Engineer: How does a nanobody grip a site that mixes exposed backbone, hydrophobic side chains and charged arginines? The target is a LysR-family helix-turn-helix regulatory protein from Actinomycetes.

Target sequence: MLDVTRLRVLDAVARLGSVTAAAKELHYTQPTASHHLARLEAETGARLLQRAGRRVRLTPAGQLLAGRAAEIIGRIDAAGNELAAHVGLTTGLVRLVLQRQLVCVW

Starting nanobody: QVQLVESGGGLVQAGGSLRLSCAASGRTDSIYRTAWFRQAPGKEREFVAAVNKAGGANYADSVKGRFTISRDNAKNTVFLQMNSLKPEDTAVYYCAATDSLGEAGDPDDYDYWGQGTQVTVSS

Modelled complex:
């Protein structure tokens, strides 16, 4: 099963270009971010990062999953925003009812 | 295996704008990061801006707020919008690409380079 915390790390690595930069953005130490990536590889059974000489790159599987991670995180954020808007509308209706009764004004 | 062609350079007055394009061909699906570097005569090649496949961007301090790097949804072209140009921006601008993670600003991390396009900003 895909873990959202580990997907956030993979997404940040893909966007920022390094595990160190991803860790900084997510407020992790670099070893913690590396641990999440290793666990994601173990849990999915896929190699997501590979050495290319002295450099590291995303594998084709890593690129695929990073793209899906960005979409999943975006949908989570959208769901949260929709809920907040709904709660705000409901709260606003209660305030209007308490104040005067018959007029709904936003 | 990847070929990069820059365009959009030219002569412009200080305060003006230019938009550079970097068109990639060949095995473009392997490109992770595309960057712009520039080199003025007698100076070392200097990092300008980079964009990663997932959309993250980096800028040199000297161009922040004036330059914007972007990637076309078609995926084969990267743009550098240069606003508020200054005479010190005069240089040959090079597009570079890599398939690897790493520091955006290190020219040694880029495997593919364009031939460059001249930008001249007159006062």

Analyst: All structures and shifts in binding here are predictions, not measurements. Numbering is sequential along each chain, with no antibody scheme, and residues are the binder's unless assigned to the target.

Engineer: D111 in CDR3 forms a salt bridge with target R55. Is D111->N predicted to improve on the start?

Analyst: No, it is a large step backward, with no reliable bound arrangement. Asparagine has a similar shape but no charge, so the negative charge probably matters.

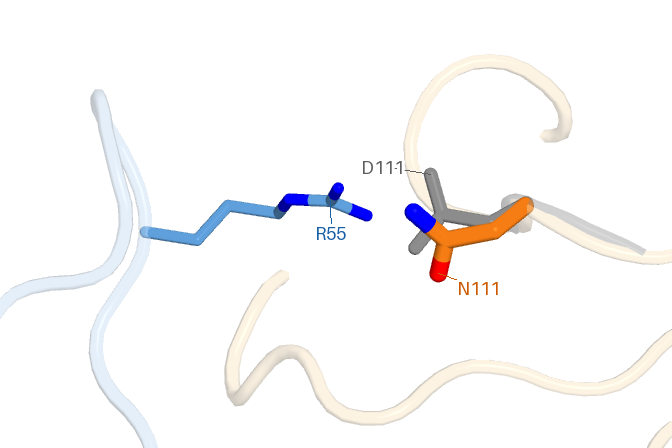
D111->N is overlaid on the earlier pose beside target R55, with the old side chain gray, the new orange and the target blue. These views use one predicted model apiece and draw its polar contacts as dashes; the discussion ignores those that don't recur across predictions.

Engineer: D108 in CDR3 grazes target R54 and R55. Does binding survive D108->Y intact?

Analyst: No, predicted binding weakens, and the candidate's placement is uncertain. Lost attraction to the arginines or added bulk could be responsible.

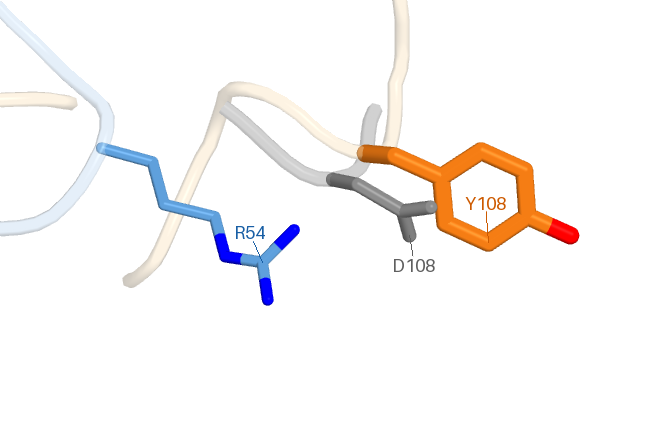
D108->Y is shown with target R54.

Engineer: In CDR3, S100 rests against target R55, while D109 salt-bridges target R54 and hydrogen-bonds through its backbone to target R55. Does S100->Y with D109->N tend to improve or spoil binding?

Analyst: It greatly improves predicted binding, and this becomes the working design. Y100 lies across target A52, R55, V56 and R57, while N109 only brushes target R55. The ring's coverage may outweigh the lost salt bridges, including D99's to target R57, but the changes come together.

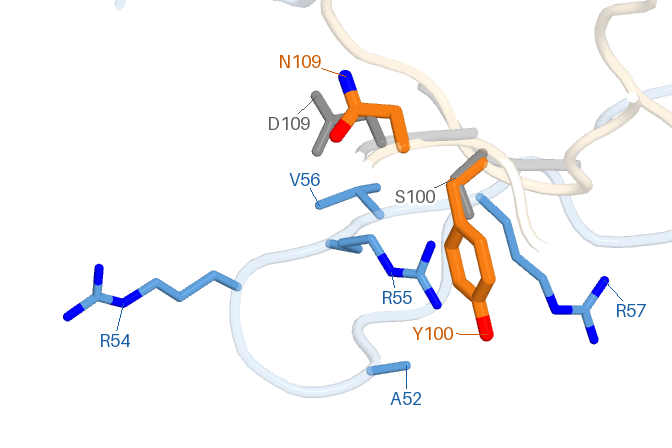
S100->Y and D109->N are shown with target A52 and R54 through R57.

Engineer: In CDR2, N52 hydrogen-bonds to the backbone of target R15, and N58 has no lasting contact. Is the candidate with N52->T and N58->D the better binder?

Analyst: Yes, predicted better, and both carry forward. T52 bonds to the backbone of target A14 and R15 and nestles against the latter. Y32 reaches target Q63, and R33 engages target G17. D58 makes no lasting contact either, so threonine seems the likelier contributor.

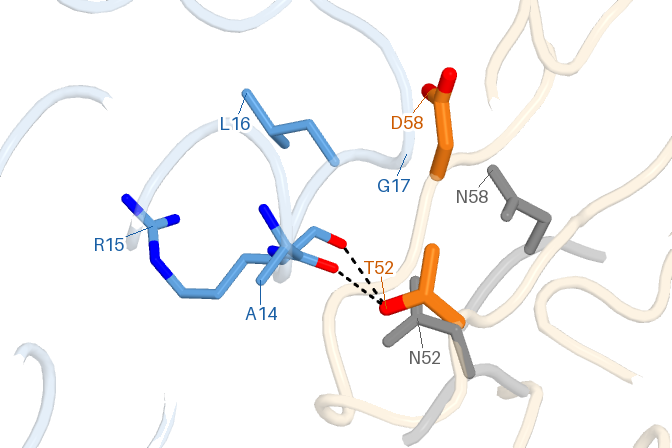
N52->T and N58->D are shown with target A14 through G17.

Engineer: R33 in CDR1 bonds to the backbone of target L16 and G17, and G102 in CDR3 pairs backbones with that glycine. With R33->K and G102->N, should we expect improvement?

Analyst: No, expect no meaningful difference, so neither is kept. K33 loses the bond to target L16, but both positions still hold target G17, which may suffice.

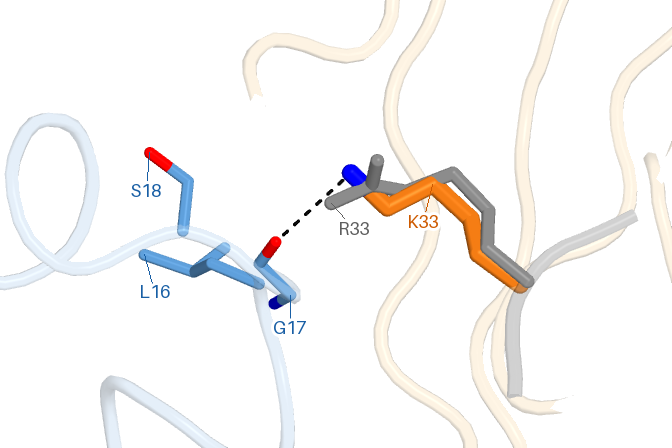
R33->K is shown with target L16, G17 and S18.

Engineer: L101 in CDR3 sits against target V13, G17 and V56, pairing backbones with the last. Is L101->E predicted to improve on the working design?

Analyst: No, it is a major setback, with no dependable placement. Burying a charge in this hydrophobic patch is probably costly.

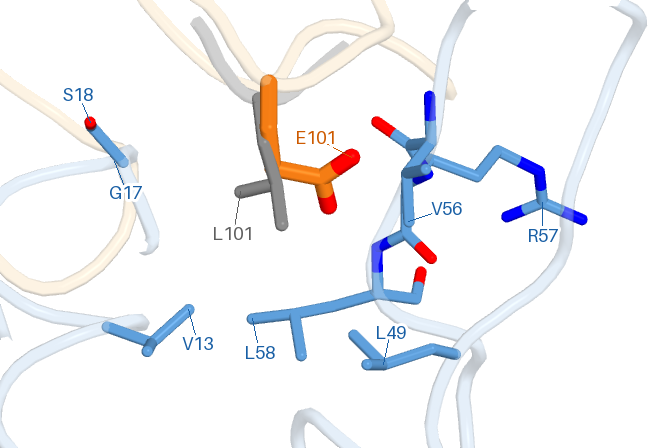
L101->E is overlaid on the earlier pose near target V13, G17, V56 and L58.

Engineer: D111 still salt-bridges target R55. Does binding survive D111->E intact?

Analyst: Yes, it is predicted intact but no better, so D111 stays. E111 only skims target R55, while D99 regains its bridge to target R57. Given the earlier asparagine result, charge may matter more than exact geometry.

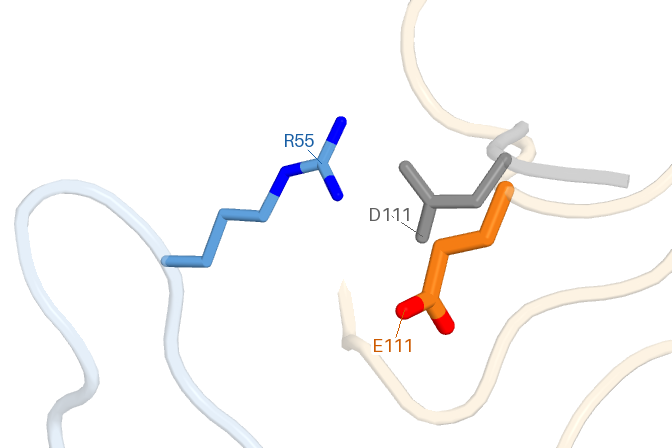
D111->E is shown with target R55.

Engineer: T52 holds target A14 and R15, and Y100 covers target A52 and R55 through R57. Does reverting both, T52->N and Y100->S, tend to improve or spoil binding?

Analyst: It badly spoils predicted binding. N52 keeps both backbone bonds but loses the packing against target R15, and S100 touches only target R55. Reduced packing is the likely cause, though each position's share is unclear.

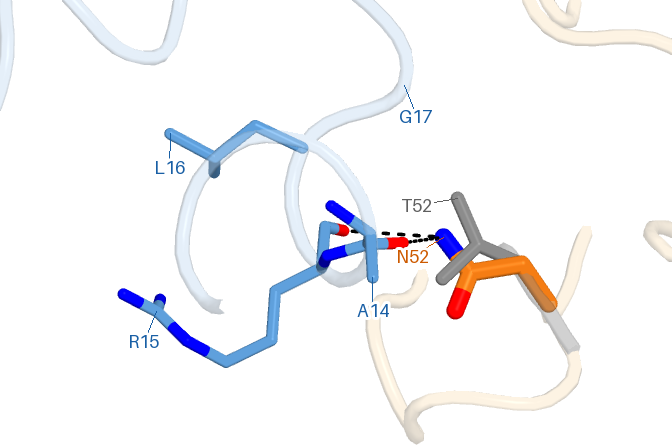
T52->N is shown with target A14 through G17.

Engineer: K53 in CDR2 now just brushes target Q63. Is the K53->R candidate the better binder?

Analyst: No, predicted worse. R53 hydrogen-bonds to target Q63, but Y32 shifts from that residue toward target V13 and G17, and R33 releases target G17. The rearrangement may cost more than the new bond provides.

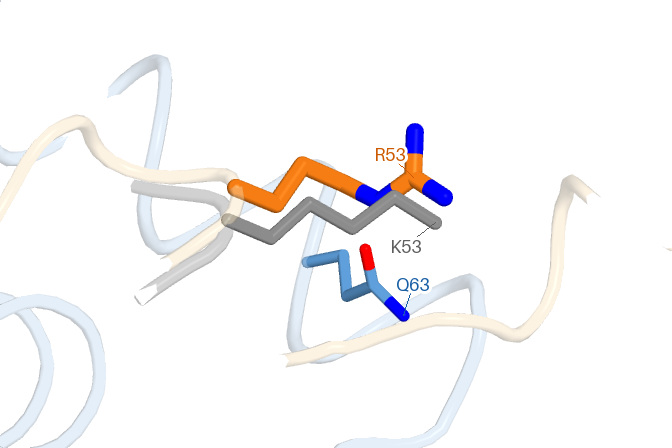
K53->R is shown with target Q63.

Engineer: T52 bonds to the backbone of target A14 and R15. With T52->S, should we expect improvement?

Analyst: No, expect a decline. S52 keeps only the bond to target A14, while Y32 loses target Q63 and R33 loses target G17. Threonine's methyl group probably supplies packing and orients the hydroxyl.

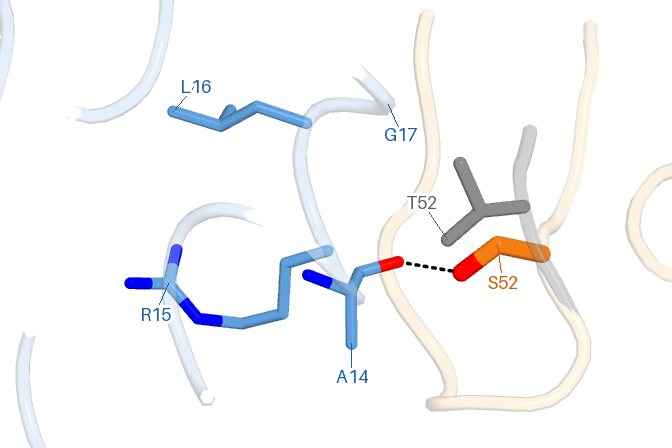
T52->S is shown with target A14 through G17.

Engineer: A54 in CDR2 lies against target A14. Is A54->Q predicted to be an improvement?

Analyst: No, a step backward. Q54 still touches target A14, but Y32 and R33 rearrange as they do with K53->R. The longer side chain may disturb how the neighboring loop sits.

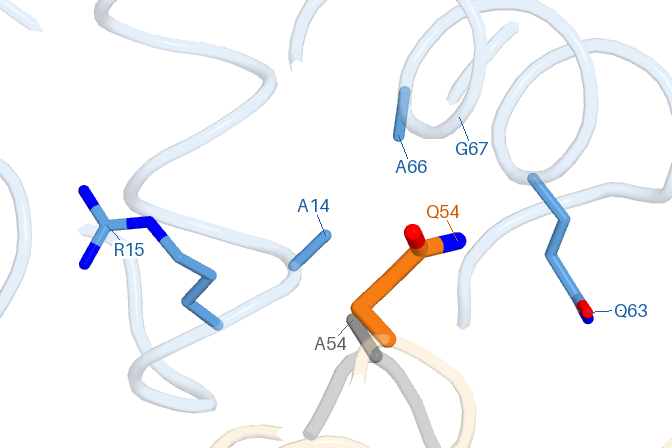
A54->Q is shown with target A14, R15, Q63, A66 and G67.

Engineer: Y100 spans target A52, R55, V56 and R57. Does binding survive Y100->R intact?

Analyst: No, predicted binding weakens sharply. R100 covers only target A52 and R55, placing like charges together, and both T98 and D111 lose their bonds to target R55. Repulsion and reduced coverage probably both contribute.

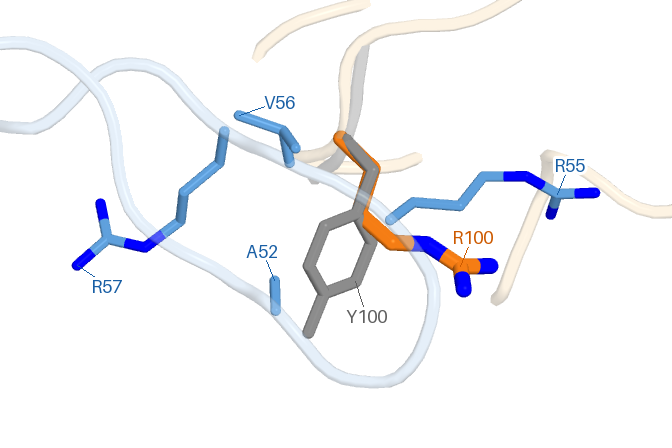
Y100->R is shown with target A52, R55, V56 and R57.

Engineer: R33 leans on target G17 and bonds to the backbone of target L16 and G17. Does R33->I tend to improve or spoil binding?

Analyst: It improves predicted binding and joins the working design. I33 rests on target G17 without hydrogen bonds, and L101 reaches target L58. A compact, uncharged side chain may suit this spot better than arginine or lysine.

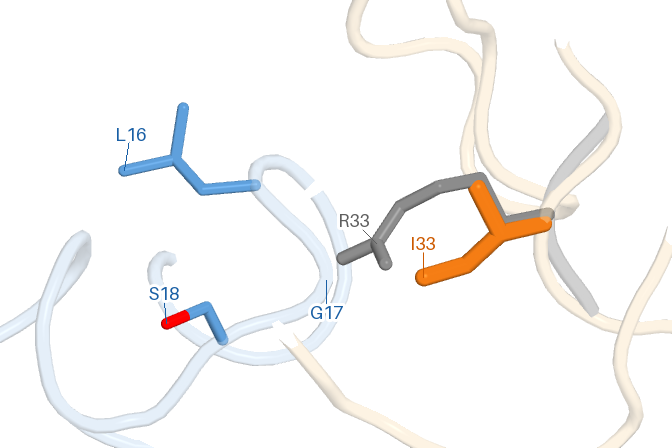
R33->I is shown with target L16, G17 and S18.

Engineer: Y32 in CDR1 bonds to the backbone of target A14 and contacts target A14, L58 and Q63. T98 in CDR3 hydrogen-bonds to target R55. Is the candidate with Y32->Q and T98->S the better binder?

Analyst: No, predicted far worse. Q32 moves to target R57 and L58, I33 loses target G17, and T52 and L101 shed some packing. S98 preserves its bond, so the missing ring is the likelier cause, though it is not isolated.

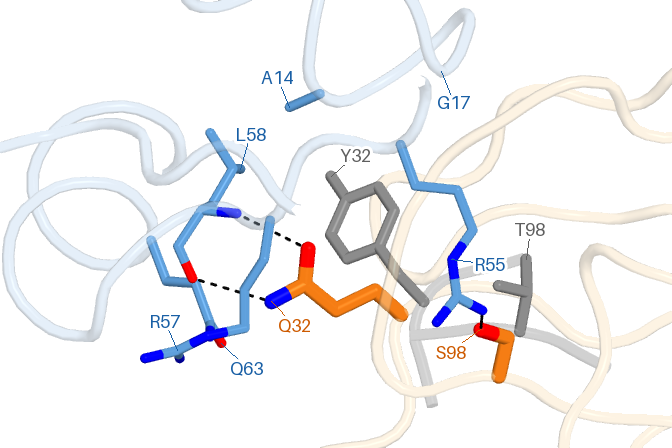
Y32->Q and T98->S are shown with target A14, G17, R55, R57, L58 and Q63.

Engineer: S30 in CDR1 lightly touches target R57. With S30->K, should we expect improvement?

Analyst: No, expect about the same, so S30 stays. K30 brings positive charge near target R57, perhaps offset by D99 bridging to that arginine.

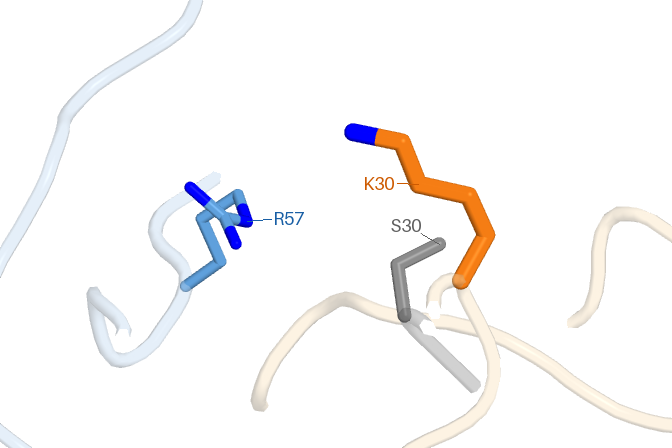
S30->K is shown with target R57.

Engineer: Y32 contacts target A14, L58 and Q63, and the backbone of N109 bonds to target R55. Is Y32->Q with N109->D predicted to improve on the working design?

Analyst: No, it is a large step backward. Q32 hardly reaches target L58 and Q63, while D109 keeps the backbone bond. Both candidates lacking Y32 fare badly, which points toward the tyrosine without proving it.

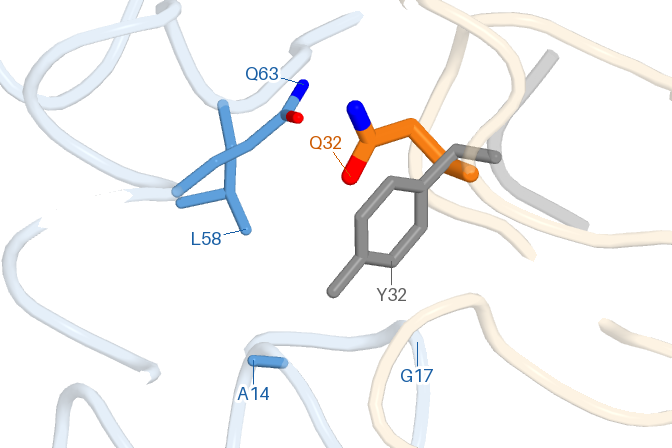
Y32->Q is shown with target A14, G17, L58 and Q63.

Engineer: Which design is best overall?

Analyst: The one carrying R33->I, N52->T, N58->D, S100->Y and D109->N. It has a confidently modelled interface and is predicted to bind far better than the start.

Final sequence: QVQLVESGGGLVQAGGSLRLSCAASGRTDSIYITAWFRQAPGKEREFVAAVTKAGGADYADSVKGRFTISRDNAKNTVFLQMNSLKPEDTAVYYCAATDYLGEAGDPDNYDYWGQGTQVTVSS

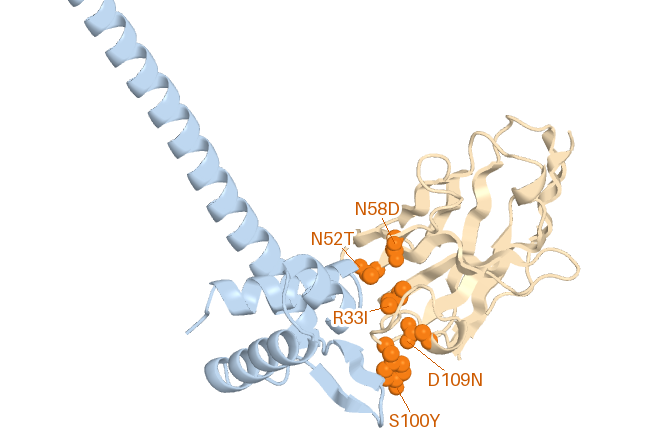
The final complex shows the target in pale blue and the binder in pale orange, with changed side chains as orange spheres.

Engineer: What does this target want from a binder?

Analyst: The predictions favor close packing supported by hydrogen bonds to the target's backbone. Along the target's strands, that means a broad aromatic at 100 and a hydrophobic leucine at 101. Around target A14 through G17, it means threonine at 52, isoleucine at 33, a small residue at 54 and probably tyrosine at 32. Near target R54 and R55, the predictions favor keeping acidic residues at 108 and 111.

They disfavor glutamate at 101, arginine at 100, neutralizing 111, trimming T52 to serine, and enlarging 53 or 54. An added hydrogen bond is no guarantee of better predicted binding when neighboring contacts shift with it.